Fitting a minibinder to protoporphyrinogen oxidase

A binder at this site on protoporphyrinogen oxidase, from Bacillaceae, had to cover exposed hydrophobic side chains set among charged ones. Burying the former releases ordered water, but burying the latter without a partner costs energy. No design was made or tested, and all structures and outcomes were computed.

Target sequence: MKEQLINLTNTEDFAEIYNDLGDVDVCAVAKVLYVSDDYVILANITPNGMYDGFSLMKTETIFQINLDSRYLRKIKKLYITKKQTHMKLELENKNLMEGILDFAYQNKFLILVELLGNANLQGIIKRKEDHILVLSIINQYGEYDGESIFKIEDITSMHIDDEERNCLRLLDFENRE

Starting binder, 71 residues: MARMTRAQKLAFLLEKMAELQEKIEALEKSGTDERKARFYIVDLEKAVKRYQELLQSPDDDDDDDYRYYYR

Backbone model:
């Protein structure tokens, strides 16, 4: 899959990305931004053609890629017509994990991380130190719910500033007044 | 390309489970990449759970009704 993913980084095409053995019919629609041996970074688009933030996943979990489907053409048309855009994600010669974490930190995005062992955590990066991430946890009501401290190497996937995290970011703001 | 039928999904999952089991066994035998073995175990568990769910559901071979989801 890696060679096919690299080829997609050279285009503006959307792809259907399948990576979930828990539901083999479910895909993410995205532009492929960066590819390494370990990770892929995507610019995500909702089924309705809207900006859906960014994601990171393990490269080897991707088992199918669909291109140029009627579904993709519909979503691309909606994205353009609705004047949706993704901000530029620049890695600045950093590895993919470091680069995307710095991007999320600098922009104060709310993120969702999946850790090894199936823990899912969401919140705002408080600080990043060497191999450790400190996340200020935001619950489903947009409320601060403590901190989680974990190894960056335990992150298996990440979603940044997607639709659901944007809603929680708005709730968090309102809760702080 | 045709969407996978229920039978094709079951066969696909069996193939992936066997592949993951081989990878896990190789890593455990070598003892050199415990974290990678743990990643494969998580994927194997997902495949096993989905396989069991498909076995327990009615045969819904709806080749014309492909659904796209985003997580």
């Amino acid at each position: 899959m890696k060679e096919q993913l690299i080829n997609l980084t050279n285009t503006e095409d959307f792809a259907e990305i399948y990576n979930d053995l828990g539901d083999v019919d479910v895909c993410a629609v995205a532009k492929v931004l960066y590819v390494s041996d370990d990770y892929v970074i995507l610019a995500n688009i909702t089924p309705n053609g809207m900006y859906d933030g960014f994601s990171l996943m393990k490269t080897e979990t991707i088992f199918q890629i669909n291109l140029d489907s009627r579904y993709l053409r519909k979503i691309k048309k909606l994205y353009i017509t609705k004047k949706q855009t993704h901000m530029k994600l620049e890695l600045e010669n950093k590895n993919l994990m470091e680069g995307i974490l710095d991007f999320a930190y600098q922009n104060k995005f709310l993120i969702l991380v999946e850790l090894l062992g199936n823990a899912n955590l969401q919140g705002i990066i408080k600080r990043k130190e060497d191999h450790i991430l400190v996340l200020s946890i935001i619950n489903q009501y947009g409320e601060y719910d403590g901190e989680s401290i974990f190894k960056i190497e335990d992150i298996t996937s990440m979603h940044i500033d997607d639709e659901e995290r944007n809603c929680l970011r708005l709730l968090d703001f309102e809760n702080r007044e | 390309m045709a969407r996978m039928t229920r039978a094709q999904k079951l066969a696909f999952l069996l193939e992936k489970m066997a592949e993951l089991q081989e990878k896990i066994e190789a890593l455990e035998k070598s003892g050199t990449d415990e974290r990678k073995a743990r990643f494969y175990i998580v994927d194997l568990e997902k495949a096993v759970k989905r396989y069991q769910e498909l076995l327990q559901s009615p045969d819904d071979d709806d080749d014309d009704d492909y659904r796209y989801y985003y997580r």

The binder presented two helices and an acidic, tyrosine-rich tail. On the first helix, F12 lay against target V24 and F63. On the second, F39 met target K58, L116 and T156, while Y40 hydrogen-bonded to target E60. Each variant was built on the best design so far.

Scoring L20F suggested poorer binding. The leucine, on the first helix, had only grazed target L21. Phenylalanine settled against it, but binder A47 lost its own contact there, so the ring may have displaced existing packing. The edit was dropped.

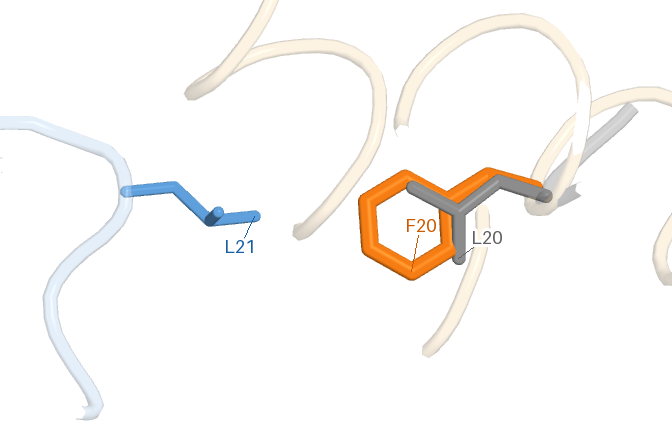
L20F beside target L21, with the old side chain gray, the new one orange and target residues blue. Here and below, any dashes link polar atoms that lie close in one sampled model; the text follows the consensus of the predictions, so the two can differ.

R50G+Y66P was predicted to make a better binder, and both edits were kept. R50, on the second helix, had rested on target G22, which glycine scarcely reached. Position 66, in the tail, made no lasting contact before or after. However, binder F12 gained target L21, and L13 gained target L21 and V24. Removing the arginine may have let the helices sit closer, although proline could also have helped by stiffening the tail.

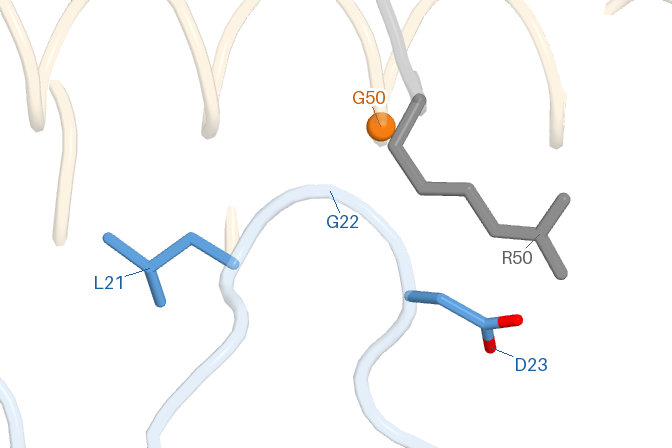
R50G near target L21, G22 and D23.

The F12V+L20T variant was expected to lose affinity and was discarded. F12 had spanned target L21, V24 and F63, whereas valine reached only F63. Threonine gave up position 20's faint contact with target L21. New contacts, including a salt bridge from binder K23 to target E60, did not compensate. Reduced hydrophobic coverage was a plausible cause, though neither edit was isolated.

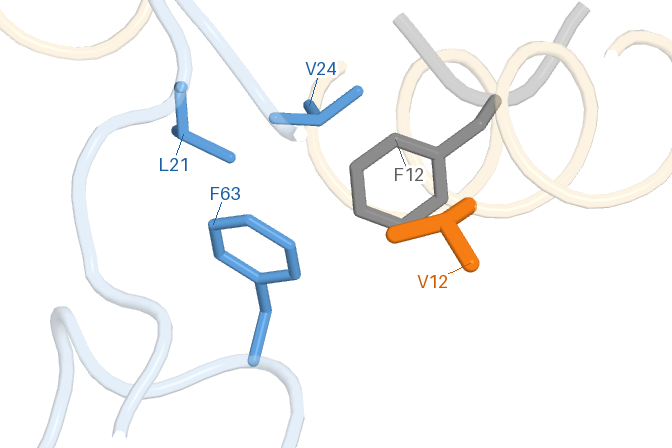
F12V with target L21, V24 and F63.

K16R+E45S appeared neutral in the model and was not adopted. On the first helix, arginine lay more fully against target L21 than lysine had, while preserving the charge. Position 45, on the second helix, had no steady partner either way.

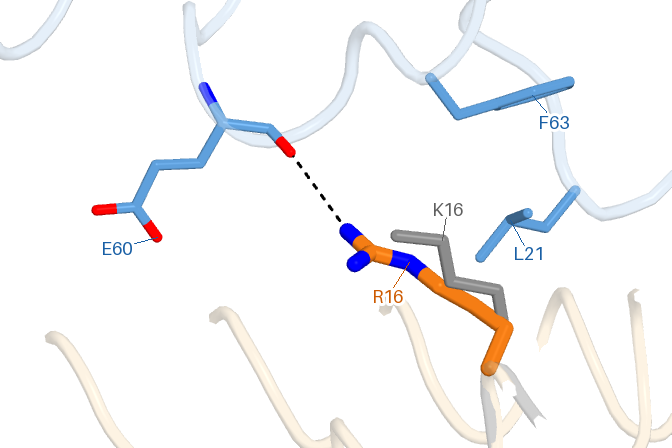
K16R with target L21, E60 and F63.

The computed effect of Y40K+G50F was strongly unfavorable, and the pair was rejected. No reliable bound arrangement emerged, so new contacts could not be assigned. Lysine removed the ring and hydroxyl that had engaged target E60, while phenylalanine added bulk near target L21 and G22. Either could have disrupted the fit.

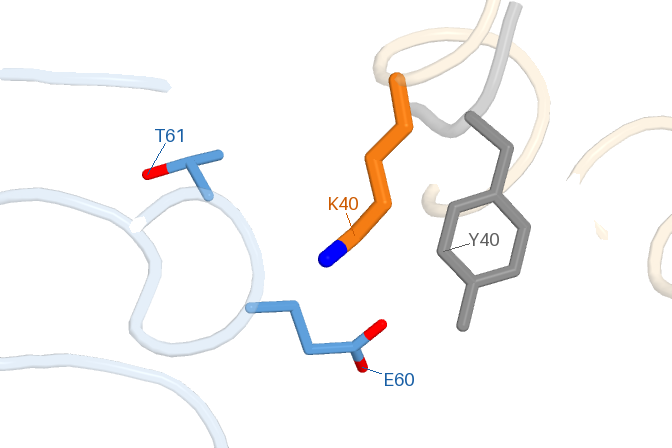
Y40K near target E60 and T61, with the variant laid onto the earlier design's pose.

Scoring Y68F+Y69F suggested unchanged binding. In the tail, position 68 went from brushing several target residues to brushing only Y71, and position 69 moved from target P47 to D25 and V26. Neither hydroxyl seemed essential, and both tyrosines stayed.

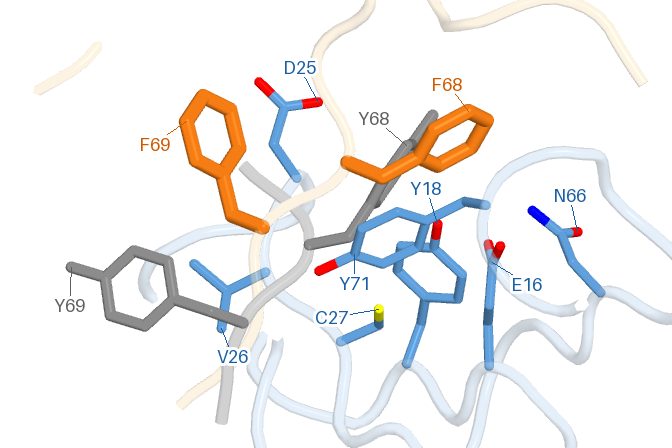
Y68F+Y69F near target D25, V26, C27 and Y71.

Against the best design so far, R38M+Y68Q was predicted to bind better and was carried forward. On the second helix, methionine preserved arginine's contact with target L116, offering an uncharged partner to that leucine. Glutamine replaced glancing contacts with packing on target V29, P47 and Y71, and hydrogen-bonded to Y71 and the V29 backbone. Both changes made chemical sense, but their contributions were not separated.

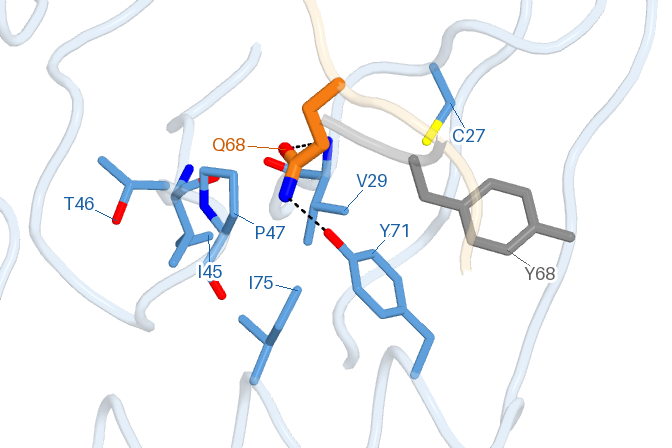
Y68Q among target V29, P47 and Y71.

The L13S+K16R variant was expected to lose affinity and was set aside. Arginine retained lysine's contact with target L21, but small, polar serine lost leucine's contacts with target L21 and V24. Binder F12 also lost L21. Because K16R had been tolerated earlier, L13S was the likelier cause.

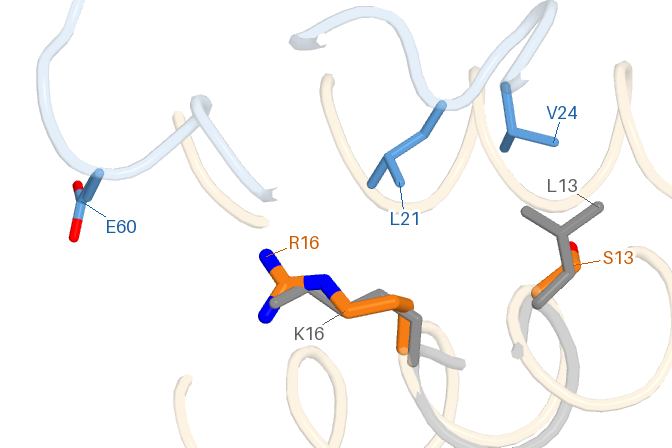
L13S+K16R with target L21, V24 and E60.

K16L+D65Y appeared to compromise predicted binding and was dropped. Leucine still met target L21. In the tail, tyrosine kept aspartate's contact with target Y71 but replaced its salt bridge to target K74 with a hydrogen bond. Binder L13 and A47 lost target L21, F39 lost target K58, and binder D43 approached the like-charged target E60. The penalty may have reflected this wider rearrangement.

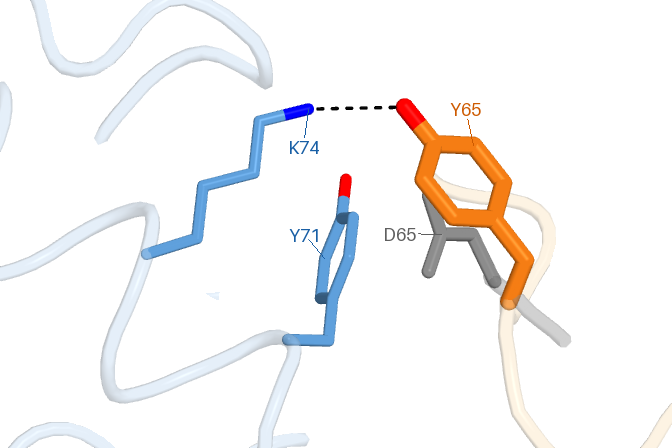
D65Y with target Y71 and K74.

Y69I had essentially no computed effect and was not retained. Isoleucine packed on target V26 as tyrosine had, although a backbone hydrogen bond to target C27 disappeared. An aromatic ring seemed unnecessary here.

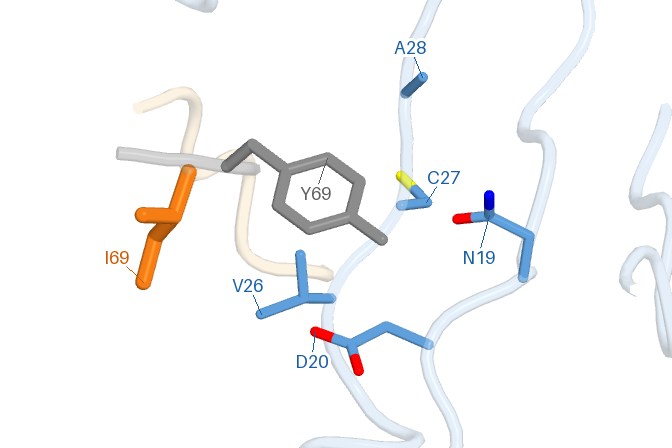
Y69I near target V26 and C27.

Scoring D43Q suggested better binding, and the edit was kept. On the second helix, both aspartate and glutamine made only marginal contact with target L21 and T61. Nearby, binder F39 gained target E60 and T61, and R35 gained target L116. Removing a negative charge near target E60 may have let this helix seat more closely.

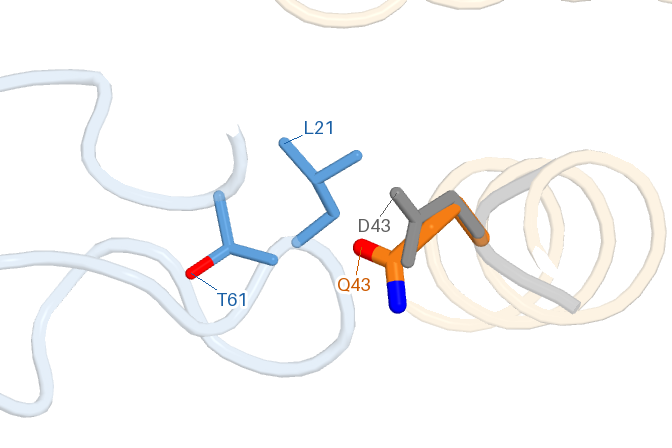
D43Q with target L21 and T61.

A2P+Q68Y was predicted to leave binding about the same and was not adopted. Position 2, near the N-terminus, had no steady contact either way. Glutamine had been hydrogen-bonding to target Y71 and the I45 backbone. Tyrosine bonded to target D52 instead, and kept the packing on P47 but not on V29 or Y71. This tolerance cast doubt on how much Y68Q had contributed earlier.

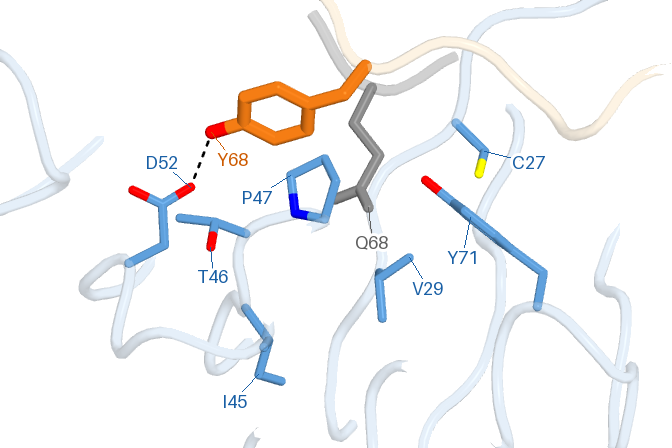
Q68Y with target V29, I45, P47, D52 and Y71.

The D65E+R71E variant was expected to keep the same affinity, and neither tail edit was retained. E65 still met target Y71 but lacked the salt bridge that D65 by then made with target R70. Binder position 71 exchanged a backbone hydrogen bond to target R165 for fleeting contacts. These polar links may have been worth little when exposed to water.

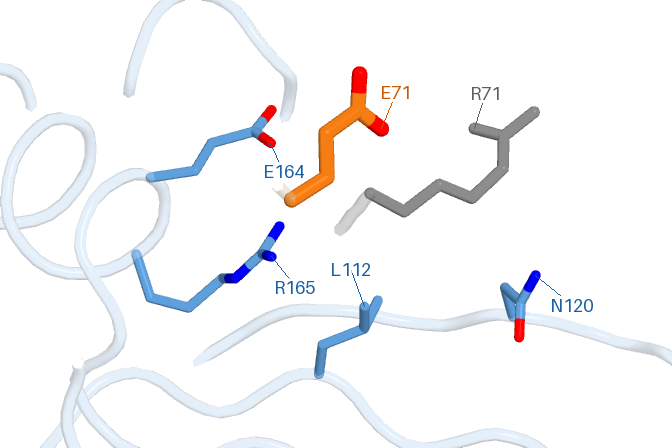
R71E near target E164 and R165.

I24V+D63I appeared neutral in the model and was left out. Position 24, on the first helix, had no lasting target contact with either side chain. In the tail, isoleucine gave up only aspartate's slight contact with target R70.

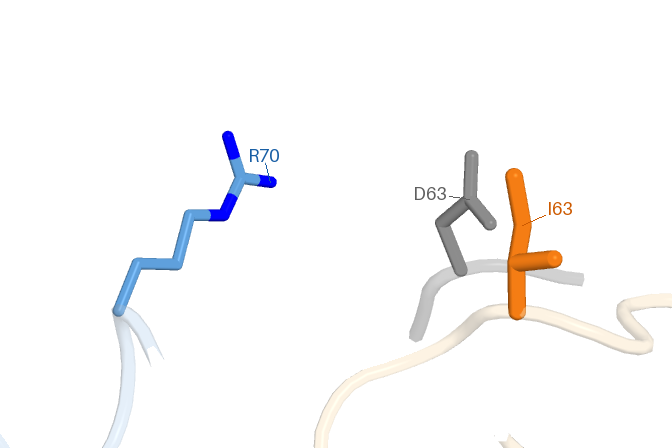
D63I near target R70.

The computed effect of E25D+R35K was negligible, so neither edit was kept. Binder position 25, on the first helix, had no steady partner before or after. On the second helix, lysine preserved arginine's salt bridges to target E153 and D154 and its contact with L116, and likewise sat near the positive target K151. Either cation seemed to serve.

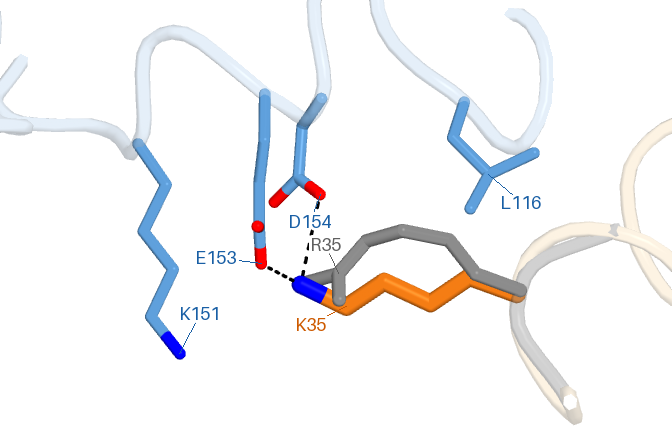
R35K with target L116, K151, E153 and D154.

Scoring Q43Y suggested poorer binding, and the edit was rejected. Tyrosine packed on target L21 and T61, which glutamine had only skimmed, and hydrogen-bonded to the T61 backbone. However, binder F39 lost target T156 and K46 lost target L21. The ring probably made its contacts at its neighbors' expense.

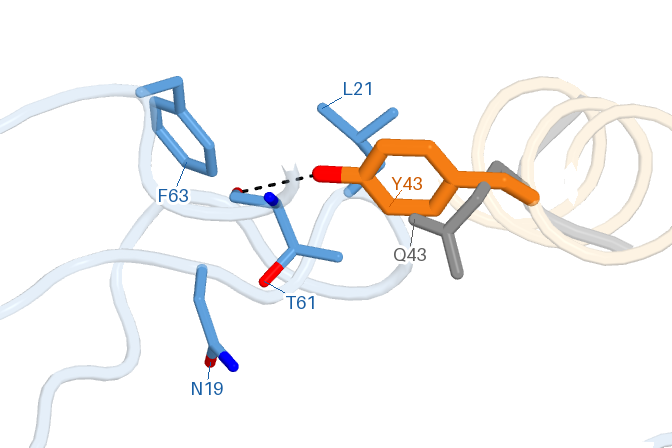
Q43Y with target L21, T61 and F63.

The best design overall carried R38M+D43Q+R50G+Y66P+Y68Q. It was predicted to bind far better than the starting design, with a confidently modelled interface.

Final binder: MARMTRAQKLAFLLEKMAELQEKIEALEKSGTDERKAMFYIVQLEKAVKGYQELLQSPDDDDDDDPRQYYR

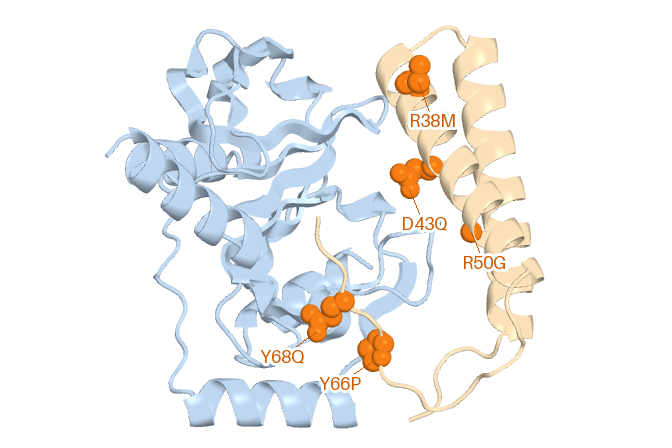
The final complex, with the target pale blue, the binder pale orange and side chains that differ from the start as orange spheres.

The predictions favored large hydrophobic side chains at binder positions 12 and 13, covering target L21, V24 and, for F12, F63. The second helix supplied F39 against target K58, E60, T61 and T156, Y40 at target E60, and K46 paired with target E114. Either arginine or lysine suited position 35, beside target E153 and D154. Neutral, moderately sized glutamine was preferred at 43, while methionine at 38 and glycine at 50 were favored only as parts of paired changes. The tail lay along target V26, C27, P47 and Y71 and tolerated varied side chains.

The predictions argued against aromatic bulk at binder positions 20 and 43 and, less certainly because the edits came in pairs, against shrinking 12 or 13. Y40K+G50F was the combination most clearly to avoid. Around target L21, they favored side chains that left their neighbors' packing intact.